Substitutions in a minibinder against a TnsA endonuclease N-terminal domain protein

The target is a TnsA endonuclease N-terminal domain-containing protein from Burkholderiaceae, and the sequence used here may be one domain of it. Its binding site consists mainly of strands, bordered by a helix and a few loops.

Target sequence: MNNKYDAGDRVFAGQGKSHRPVRRVVRPTGAAFRGRFPSTKSDRPVSFESLLERDALLLFEFSPGVAAYREQPLFTFYRHGDRMRKYTPDFEVTFVDAGTRLIEVKPDYKLRDTEEVDRLTCLAEHFQRLGTDFQVLSETEIRRSPCLLGNLRL

Starting binder, 69 residues: QRRRLKELQVLAEGDEAPVFLARRVPGRRRTKRSKEIEEELQEVFEDAFATGEMTAESVAARSEAVLDQ

Modelled complex:
Amino acid sequence: MNNKYDAGDRVFAGQGKSHRPVRRVVRPTGAAFRGRFPSTKSDRPVSFESLLERDALLLFEFSPGVAAYREQPLFTFYRHGDRMRKYTPDFEVTFVDAGTRLIEVKPDYKLRDTEEVDRLTCLAEHFQRLGTDFQVLSETEIRRSPCLLGNLRL
Amino acid sequence: QRRRLKELQVLAEGDEAPVFLARRVPGRRRTKRSKEIEEELQEVFEDAFATGEMTAESVAARSEAVLDQ
Repeated sequence: MNNKYDAGDRVFAGQGKSHRPVRRVVRPTGAAFRGRFPSTKSDRPVSFESLLERDALLLFEFSPGVAAYREQPLFTFYRHGDRMRKYTPDFEVTFVDAGTRLIEVKPDYKLRDTEEVDRLTCLAEHFQRLGTDFQVLSETEIRRSPCLLGNLRL
Repeated sequence: QRRRLKELQVLAEGDEAPVFLARRVPGRRRTKRSKEIEEELQEVFEDAFATGEMTAESVAARSEAVLDQ
């Protein structure tokens, strides 16, 4: 079950020397994996940059409430600490008979990182001020039912 | 290109800095020029944040000038 999507704590960063795995992994984990996903809900293949993002695309494709989706739809500048940082969401999802939502895909272990949660909170507040719907889509939500892909909720 | 990148700026209330959002053409790969434009826009917003003196109107005007290059 977890073998196909195990991005666990043994992640090799693309940077090599800055990351030392505790257990050897036969191949790179999601951060180094890229590809294009054939979609019936997009005019062209949709790019992904990790296996978790690919799984999110499966969720969007098979969710009846999703009419369309696209990668990296925009950029914005937000305050984080004493800096202005640039941000691009992973995806934009358009719902049937409803609006759009910006999606940030995130592994569960990142949602336990205090600094990452702080940054995501700043982003959520930023998009709330812009009146733009924003959701962090967790690994658990994406992989809730691998055999029966769940629906992305409106 | 410039029209597609423009987005309404939300004016900050009180002490808050101006905000900006620019939509990209969906599915289009980013070019060297597109990346340069994004960096120039970031400099505009960093200046506004650092000085605290820039208005939402001035930031919008400077951002439009960058987008019109």

In the starting design, the binder's second strand forms backbone hydrogen bonds with target P73, F75 and T76. The binder's first helix lies across target F75, F77 and M84, while binder V19 and L21 reach L130 on the target helix.

All structures and outcomes here come from a computer model that predicts structure, and none has been tested at the bench. Each mutant is built from the best design so far, called the working design, and ranked against it. Substitutions always refer to the binder.

1. Problem: K6, on the binder's first strand, has no lasting contact with the target. With K6Y, is binding tightened or loosened? Solution: Greatly tightened, according to the prediction. The tyrosine rests against target F75, and binder Q9 and R24 gain hydrogen bonds to the target backbone, although binder F20 and R24 give up some packing. The ring probably covers a nonpolar surface that a flexible, charged lysine cannot. K6Y enters the working design.

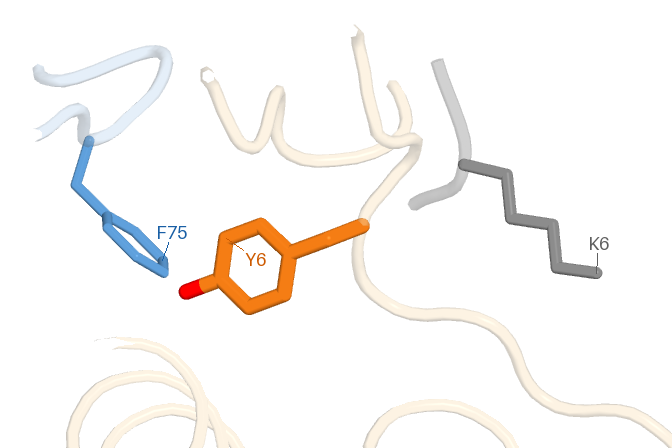
K6Y beside target F75, with the old binder laid onto the new pose; close-ups show the old side chain in gray, the new one in orange and target residues in blue. Throughout, dashed lines are the polar contacts of just the one model drawn; some don't hold up in repeat predictions, and the text doesn't count them.

2. Problem: F49, on the binder's first helix, lies against target R79 and M84. True or false: F49Y would cost the binder some of its binding. Solution: False; predicted binding is retained. Tyrosine keeps both contacts and adds a hydrogen bond to target R79, which may merely replace bonds to water. The working design keeps F49.

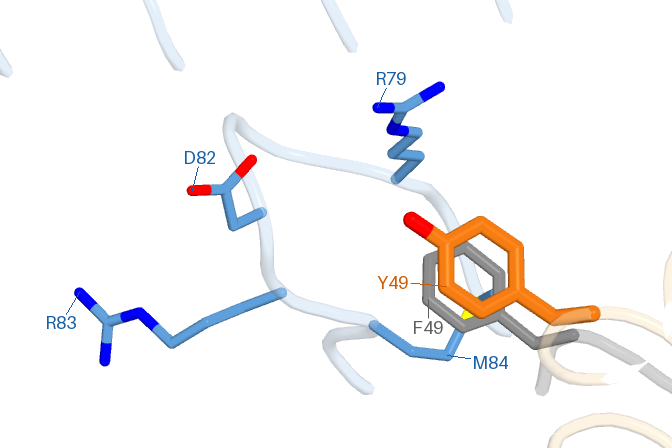
F49Y with target R79, D82, R83 and M84.

3. Problem: Binder F45, a turn earlier in that helix, contacts target F77 and M84. Does F45Y bring about stronger binding than that of the working design? Solution: No; computed binding is about equal. The new ring meets the same residues, and its hydroxyl seems to add nothing useful. The substitution is not kept.

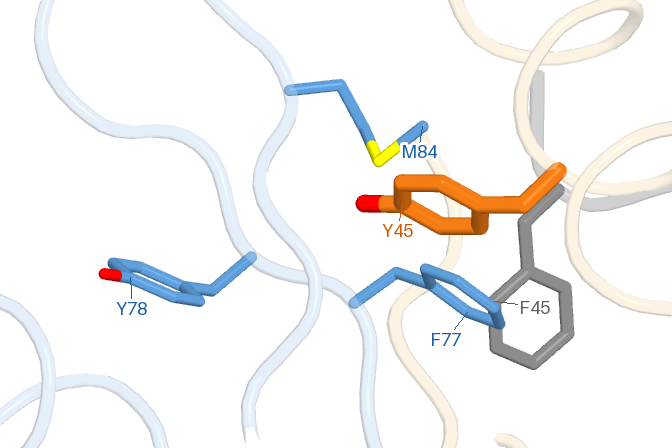
F45Y with target F77, Y78 and M84.

4. Problem: G27, in a binder loop, only grazes target D43 and R44. With G27L, is binding tightened or loosened? Solution: Loosened, in the model. Leucine presses against target D43, and binder F45 loses touch with target M84. A greasy side chain is a poor partner for aspartate, and the loop may also need the flexibility of glycine. G27 stays.

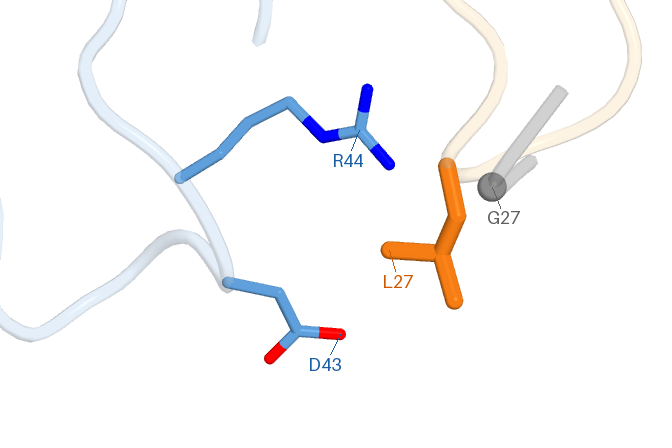
G27L with target D43 and R44.

5. Problem: A22, on the binder's second strand, touches target F75 and shares a backbone hydrogen bond with it. True or false: A22F would cost some binding. Solution: False; the mutant is predicted to gain a great deal. Phenylalanine preserves both interactions and extends to target F77, which binder L41 now meets too. The larger side chain plausibly fills space beside the two target rings that alanine leaves open. A22F is carried forward with K6Y.

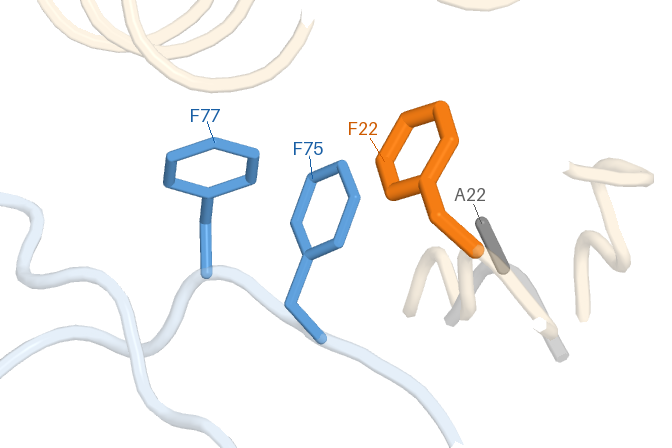
A22F with target F75 and F77.

6. Problem: Binder V19, on the second strand, contacts target H126 and L130. Binder E38, on the first helix, touches target F75 and forms a salt bridge with target K86. Does V19D/E38I bring about stronger binding? Solution: No, predicted binding weakens sharply, and the model cannot place the binder reliably. Putting a charge beside target L130 and removing a salt bridge could each do harm, but this mutant cannot separate them. Both substitutions are dropped.

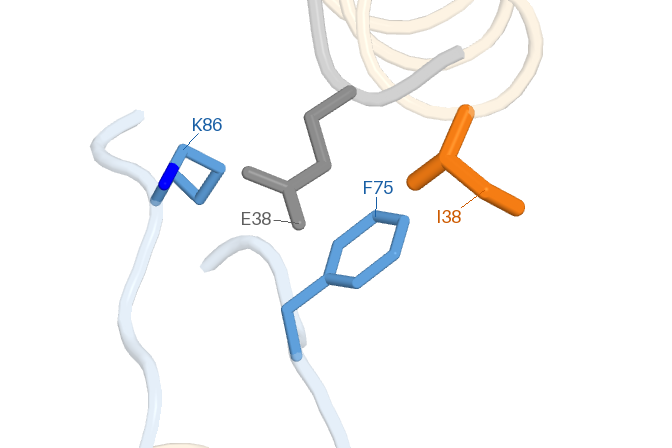
E38I with target F75 and K86, the mutant laid onto the earlier design's pose.

7. Problem: In the binder loop, R29 sits near the like charges of target R36 and R44, and its neighbour R30 leans on target Q72. With R29Y/R30T, is binding tightened or loosened? Solution: Seemingly neither, as computed. Tyrosine lies against both target arginines and hydrogen bonds to the backbone of target P45, while threonine scarcely reaches target Q72. A gain and a loss may cancel, or neither position may matter much. The working design is unchanged.

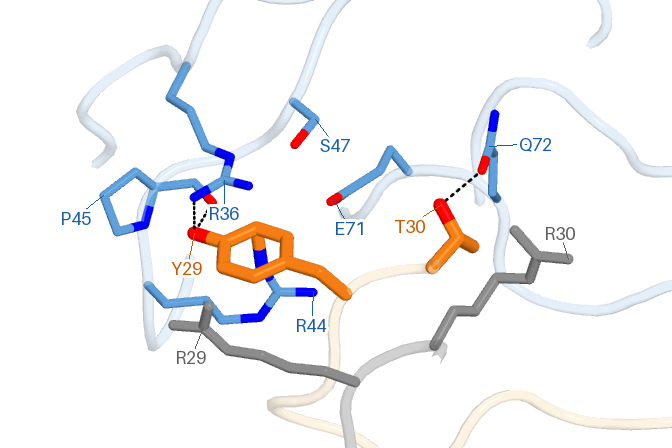
R29Y/R30T with target residues including R36, R44, P45 and Q72.

8. Problem: Binder Y6 rests on target F75. True or false: Y6R would cost the binder some of its binding. Solution: True, predicted binding falls. Arginine finds no stable partner, the binder shifts, and binder L11 parts from target L130. Like the original lysine, a long, charged side chain appears unable to stand in for a ring here. Y6 remains.

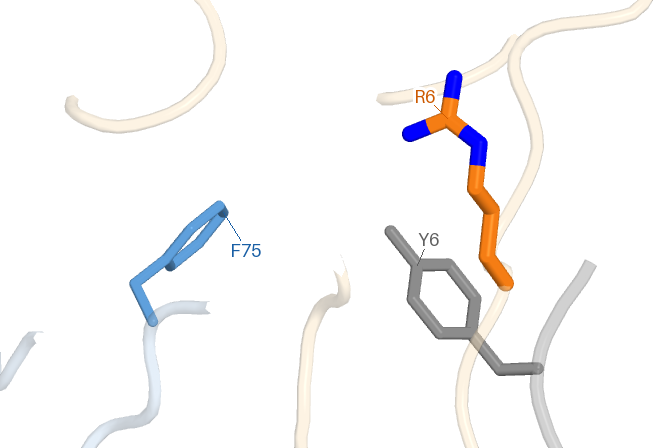
Y6R with target F75.

9. Problem: Binder F20, on the second strand, hydrogen bonds through its backbone to target T76, while binder R28, in the loop, has no consistent target contact. Does F20H/R28H bring about stronger binding? Solution: No, modelled binding weakens. Binder H20 keeps the bond, and binder H28 gains one from its backbone to target R44, while binder Q42 loses one to the backbone of target M84. These contacts do not clearly explain the decline or show which substitution causes it. Neither is kept.

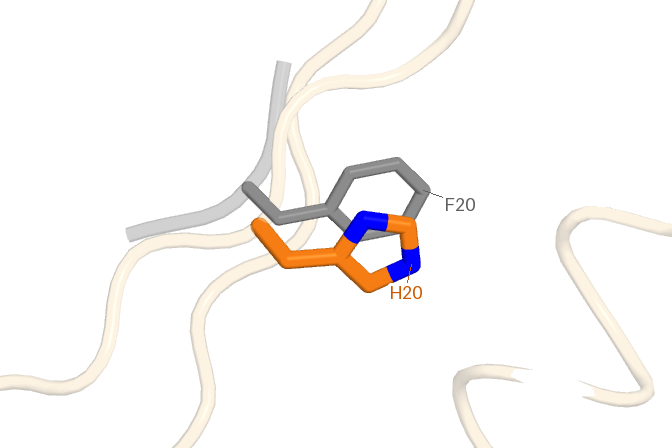
F20H, with no target residue near enough to be drawn.

10. Problem: With A22F now in place, binder F45 contacts only target F77. With F45Y in this setting, is binding tightened or loosened? Solution: Loosened, by this prediction. The ring still meets target F77, and binder R30 gains a hydrogen bond to target Q72, but binder Q42 loses its bond to target M84. The hydroxyl helps in neither setting, and the more crowded interface may accommodate it less easily than in mutant 3. F45 stays.

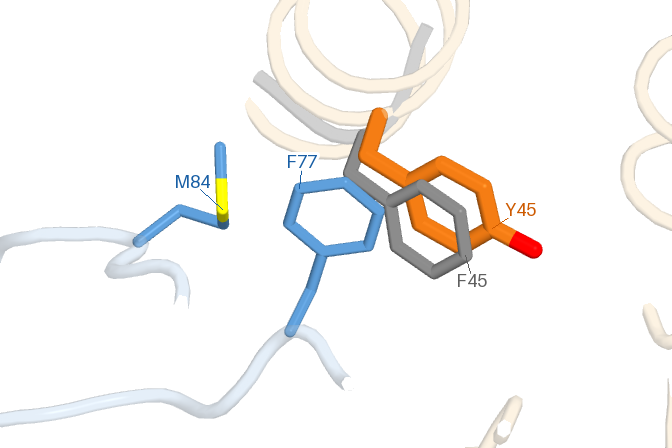
F45Y with target F77 and M84.

11. Problem: Binder P18, in the loop before the second strand, makes no regular target contact, and binder L21, on that strand, touches target L74, T76 and L130. True or false: P18W/L21Y would cost some binding. Solution: False; binding is expected to hold about level. Tryptophan just brushes target R129. Tyrosine exchanges target L130 for F127 and T132, hydrogen bonding to the latter, in what may be an even trade. The working design takes neither substitution.

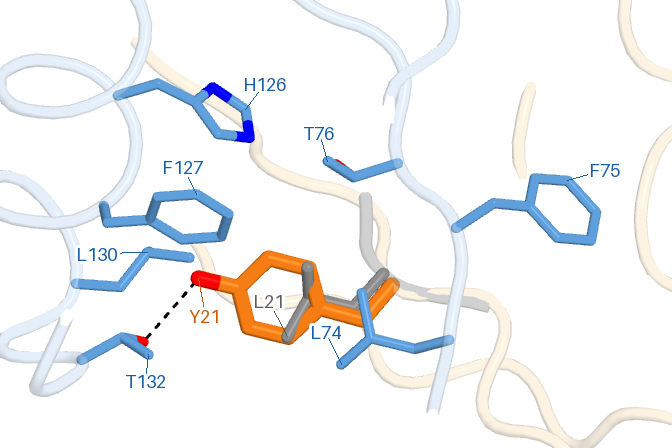
L21Y with target residues including L74, T76, F127, L130 and T132.

12. Problem: Binder A17, in that same loop, lightly touches target R79 and R129, and binder V19 contacts target H126 and L130. Does A17E/V19L bring about stronger binding than that of the working design? Solution: Yes, stronger binding is predicted. Glutamate forms a salt bridge with target R79 and a backbone hydrogen bond to target R129, while leucine settles against target R129 and L130. Charge pairing and nonpolar packing may both contribute, though neither is tested alone. Binder Q42 loses its bond to target M84 here too, so that loss is a doubtful explanation for mutants 9 and 10. Both substitutions are carried forward.

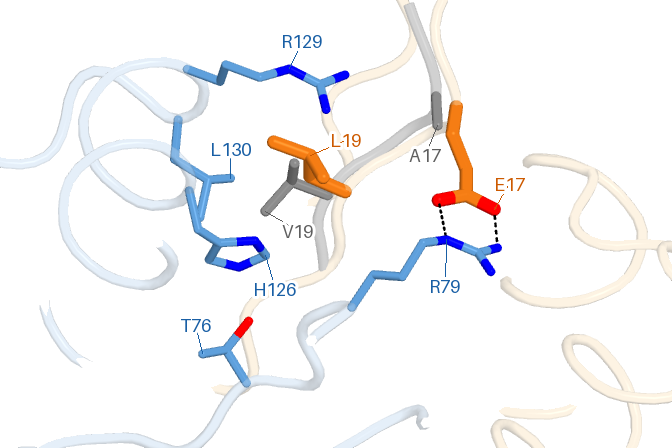
A17E/V19L with target T76, R79, H126, R129 and L130.

13. Problem: Binder R29 still lies near the positive charge of target R44. With R29D, is binding tightened or loosened? Solution: Neither, as far as the model shows. Aspartate turns the repulsion into a salt bridge, but water and loop motion may leave this pairing worth little. That would also fit the level outcome of mutant 7. R29 stays.

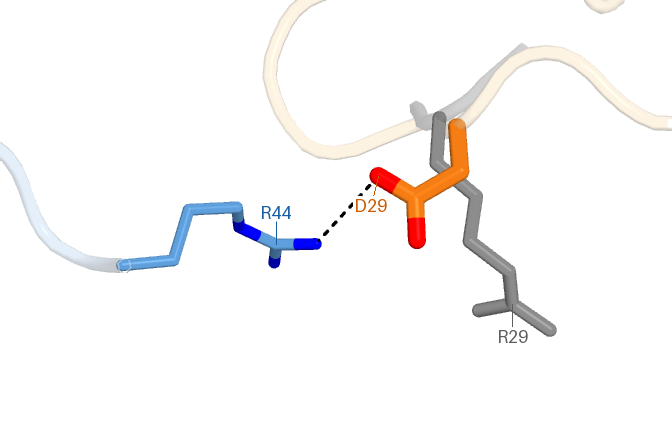
R29D with target R44.

14. Problem: E39, on the binder's first helix, has no persistent partner on the target. True or false: E39R would cost some binding. Solution: False; computed binding is retained. Arginine finds no partner either, which probably explains why reversing the charge matters so little. The substitution is not adopted.

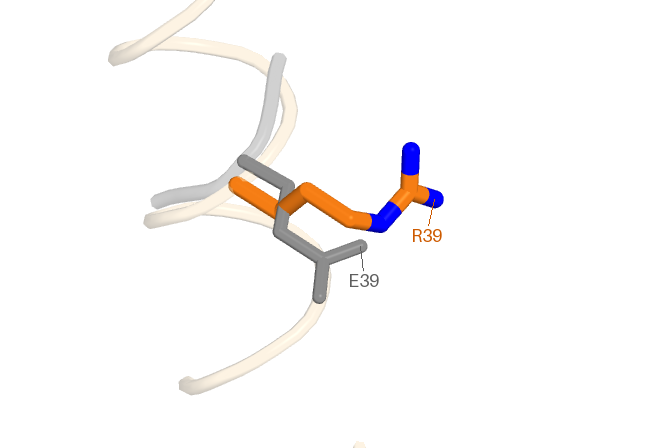
E39R, with no target residue within drawing range.

15. Problem: Binder R23, on the second strand, touches target L74, forms a salt bridge with target E92 and sits near the like charge of target R70. Does R23N bring about stronger binding? Solution: No; predicted binding roughly matches the working design. Asparagine makes only glancing contact with target P73 and L74. Relief from repulsion may offset the lost salt bridge and packing. R23 remains.

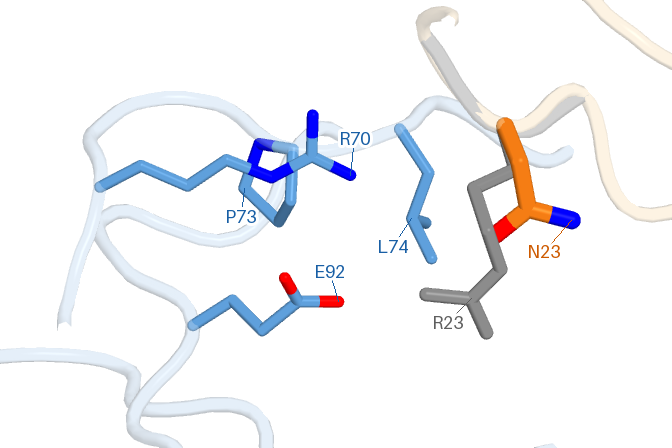
R23N with target R70, P73, L74 and E92.

16. Problem: L41, on the binder's first helix, sits against target F75 and F77. With L41K, is binding tightened or loosened? Solution: Severely loosened, in the prediction. No dependable arrangement of the complex emerges, so there are no new contacts to read. The likely cause is the cost of burying a charge against two nonpolar rings. L41 stays.

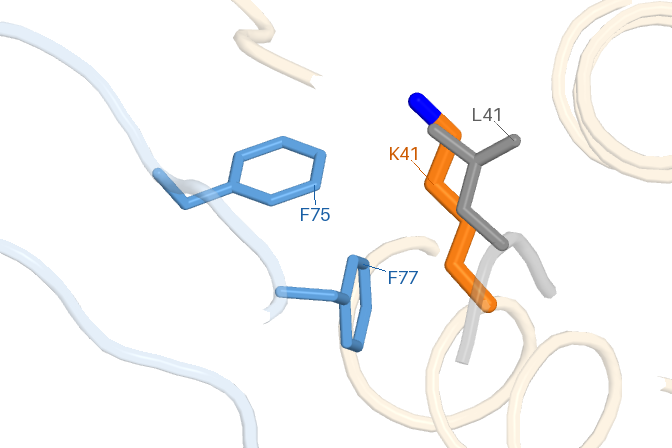
L41K with target F75 and F77.

17. Problem: Binder Y6, on the first strand, still contacts target F75. True or false: Y6F would cost the binder some of its binding. Solution: False; modelled binding is retained. Phenylalanine meets target F75 as well, and the loss of some contacts by binder R24 and R30 carries no evident penalty. Set beside lysine and arginine at this position, the result suggests that the ring matters and the hydroxyl is dispensable. The working design keeps Y6.

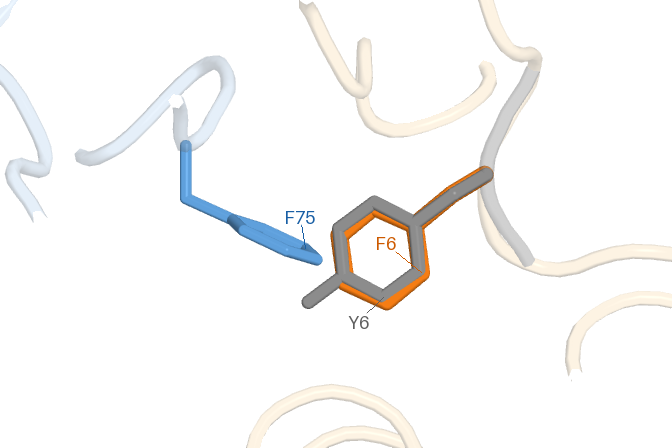
Y6F with target F75.

The best design of the series is mutant 12, which carries K6Y/A17E/V19L/A22F. Its interface is modelled with confidence, and it is predicted to bind far better than the starting design.

Final binder: QRRRLYELQVLAEGDEEPLFLFRRVPGRRRTKRSKEIEEELQEVFEDAFATGEMTAESVAARSEAVLDQ

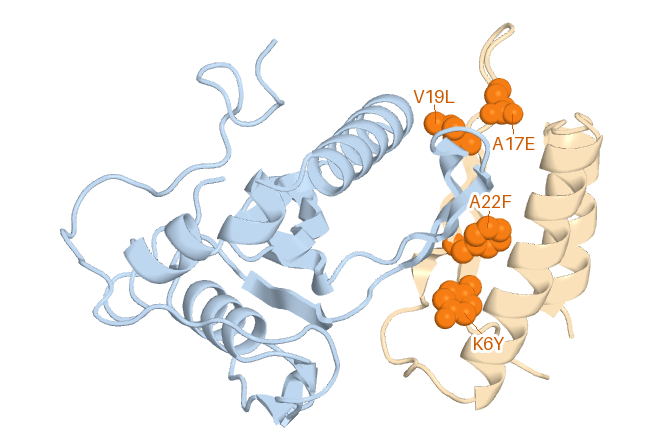
The whole final complex, with the target in pale blue, the binder in pale orange and the side chains that differ from the start as orange spheres.

The predictions favor a binder that pairs a strand with the target's backbone and surrounds target F75 and F77 with nonpolar side chains. The clearest preferences are an aromatic ring at binder position 6, phenylalanine over alanine at 22, and leucine over lysine at 41. Phenylalanine is the safer choice at binder position 45, while 49 accepts either phenylalanine or tyrosine. Toward the target helix, the best design has leucines at binder positions 19 and 21 against target L130 and a glutamate at 17 facing target R79, though the gain from 17 and 19 is known only as a pair.

The predictions disfavor positive charge at binder positions 6 and 41, leucine in place of the loop glycine at 27, and the combinations V19D/E38I and F20H/R28H. An extra salt bridge or hydrogen bond at binder position 29 or 49 brings little predicted benefit, so covering the target's two aromatic rings comes first.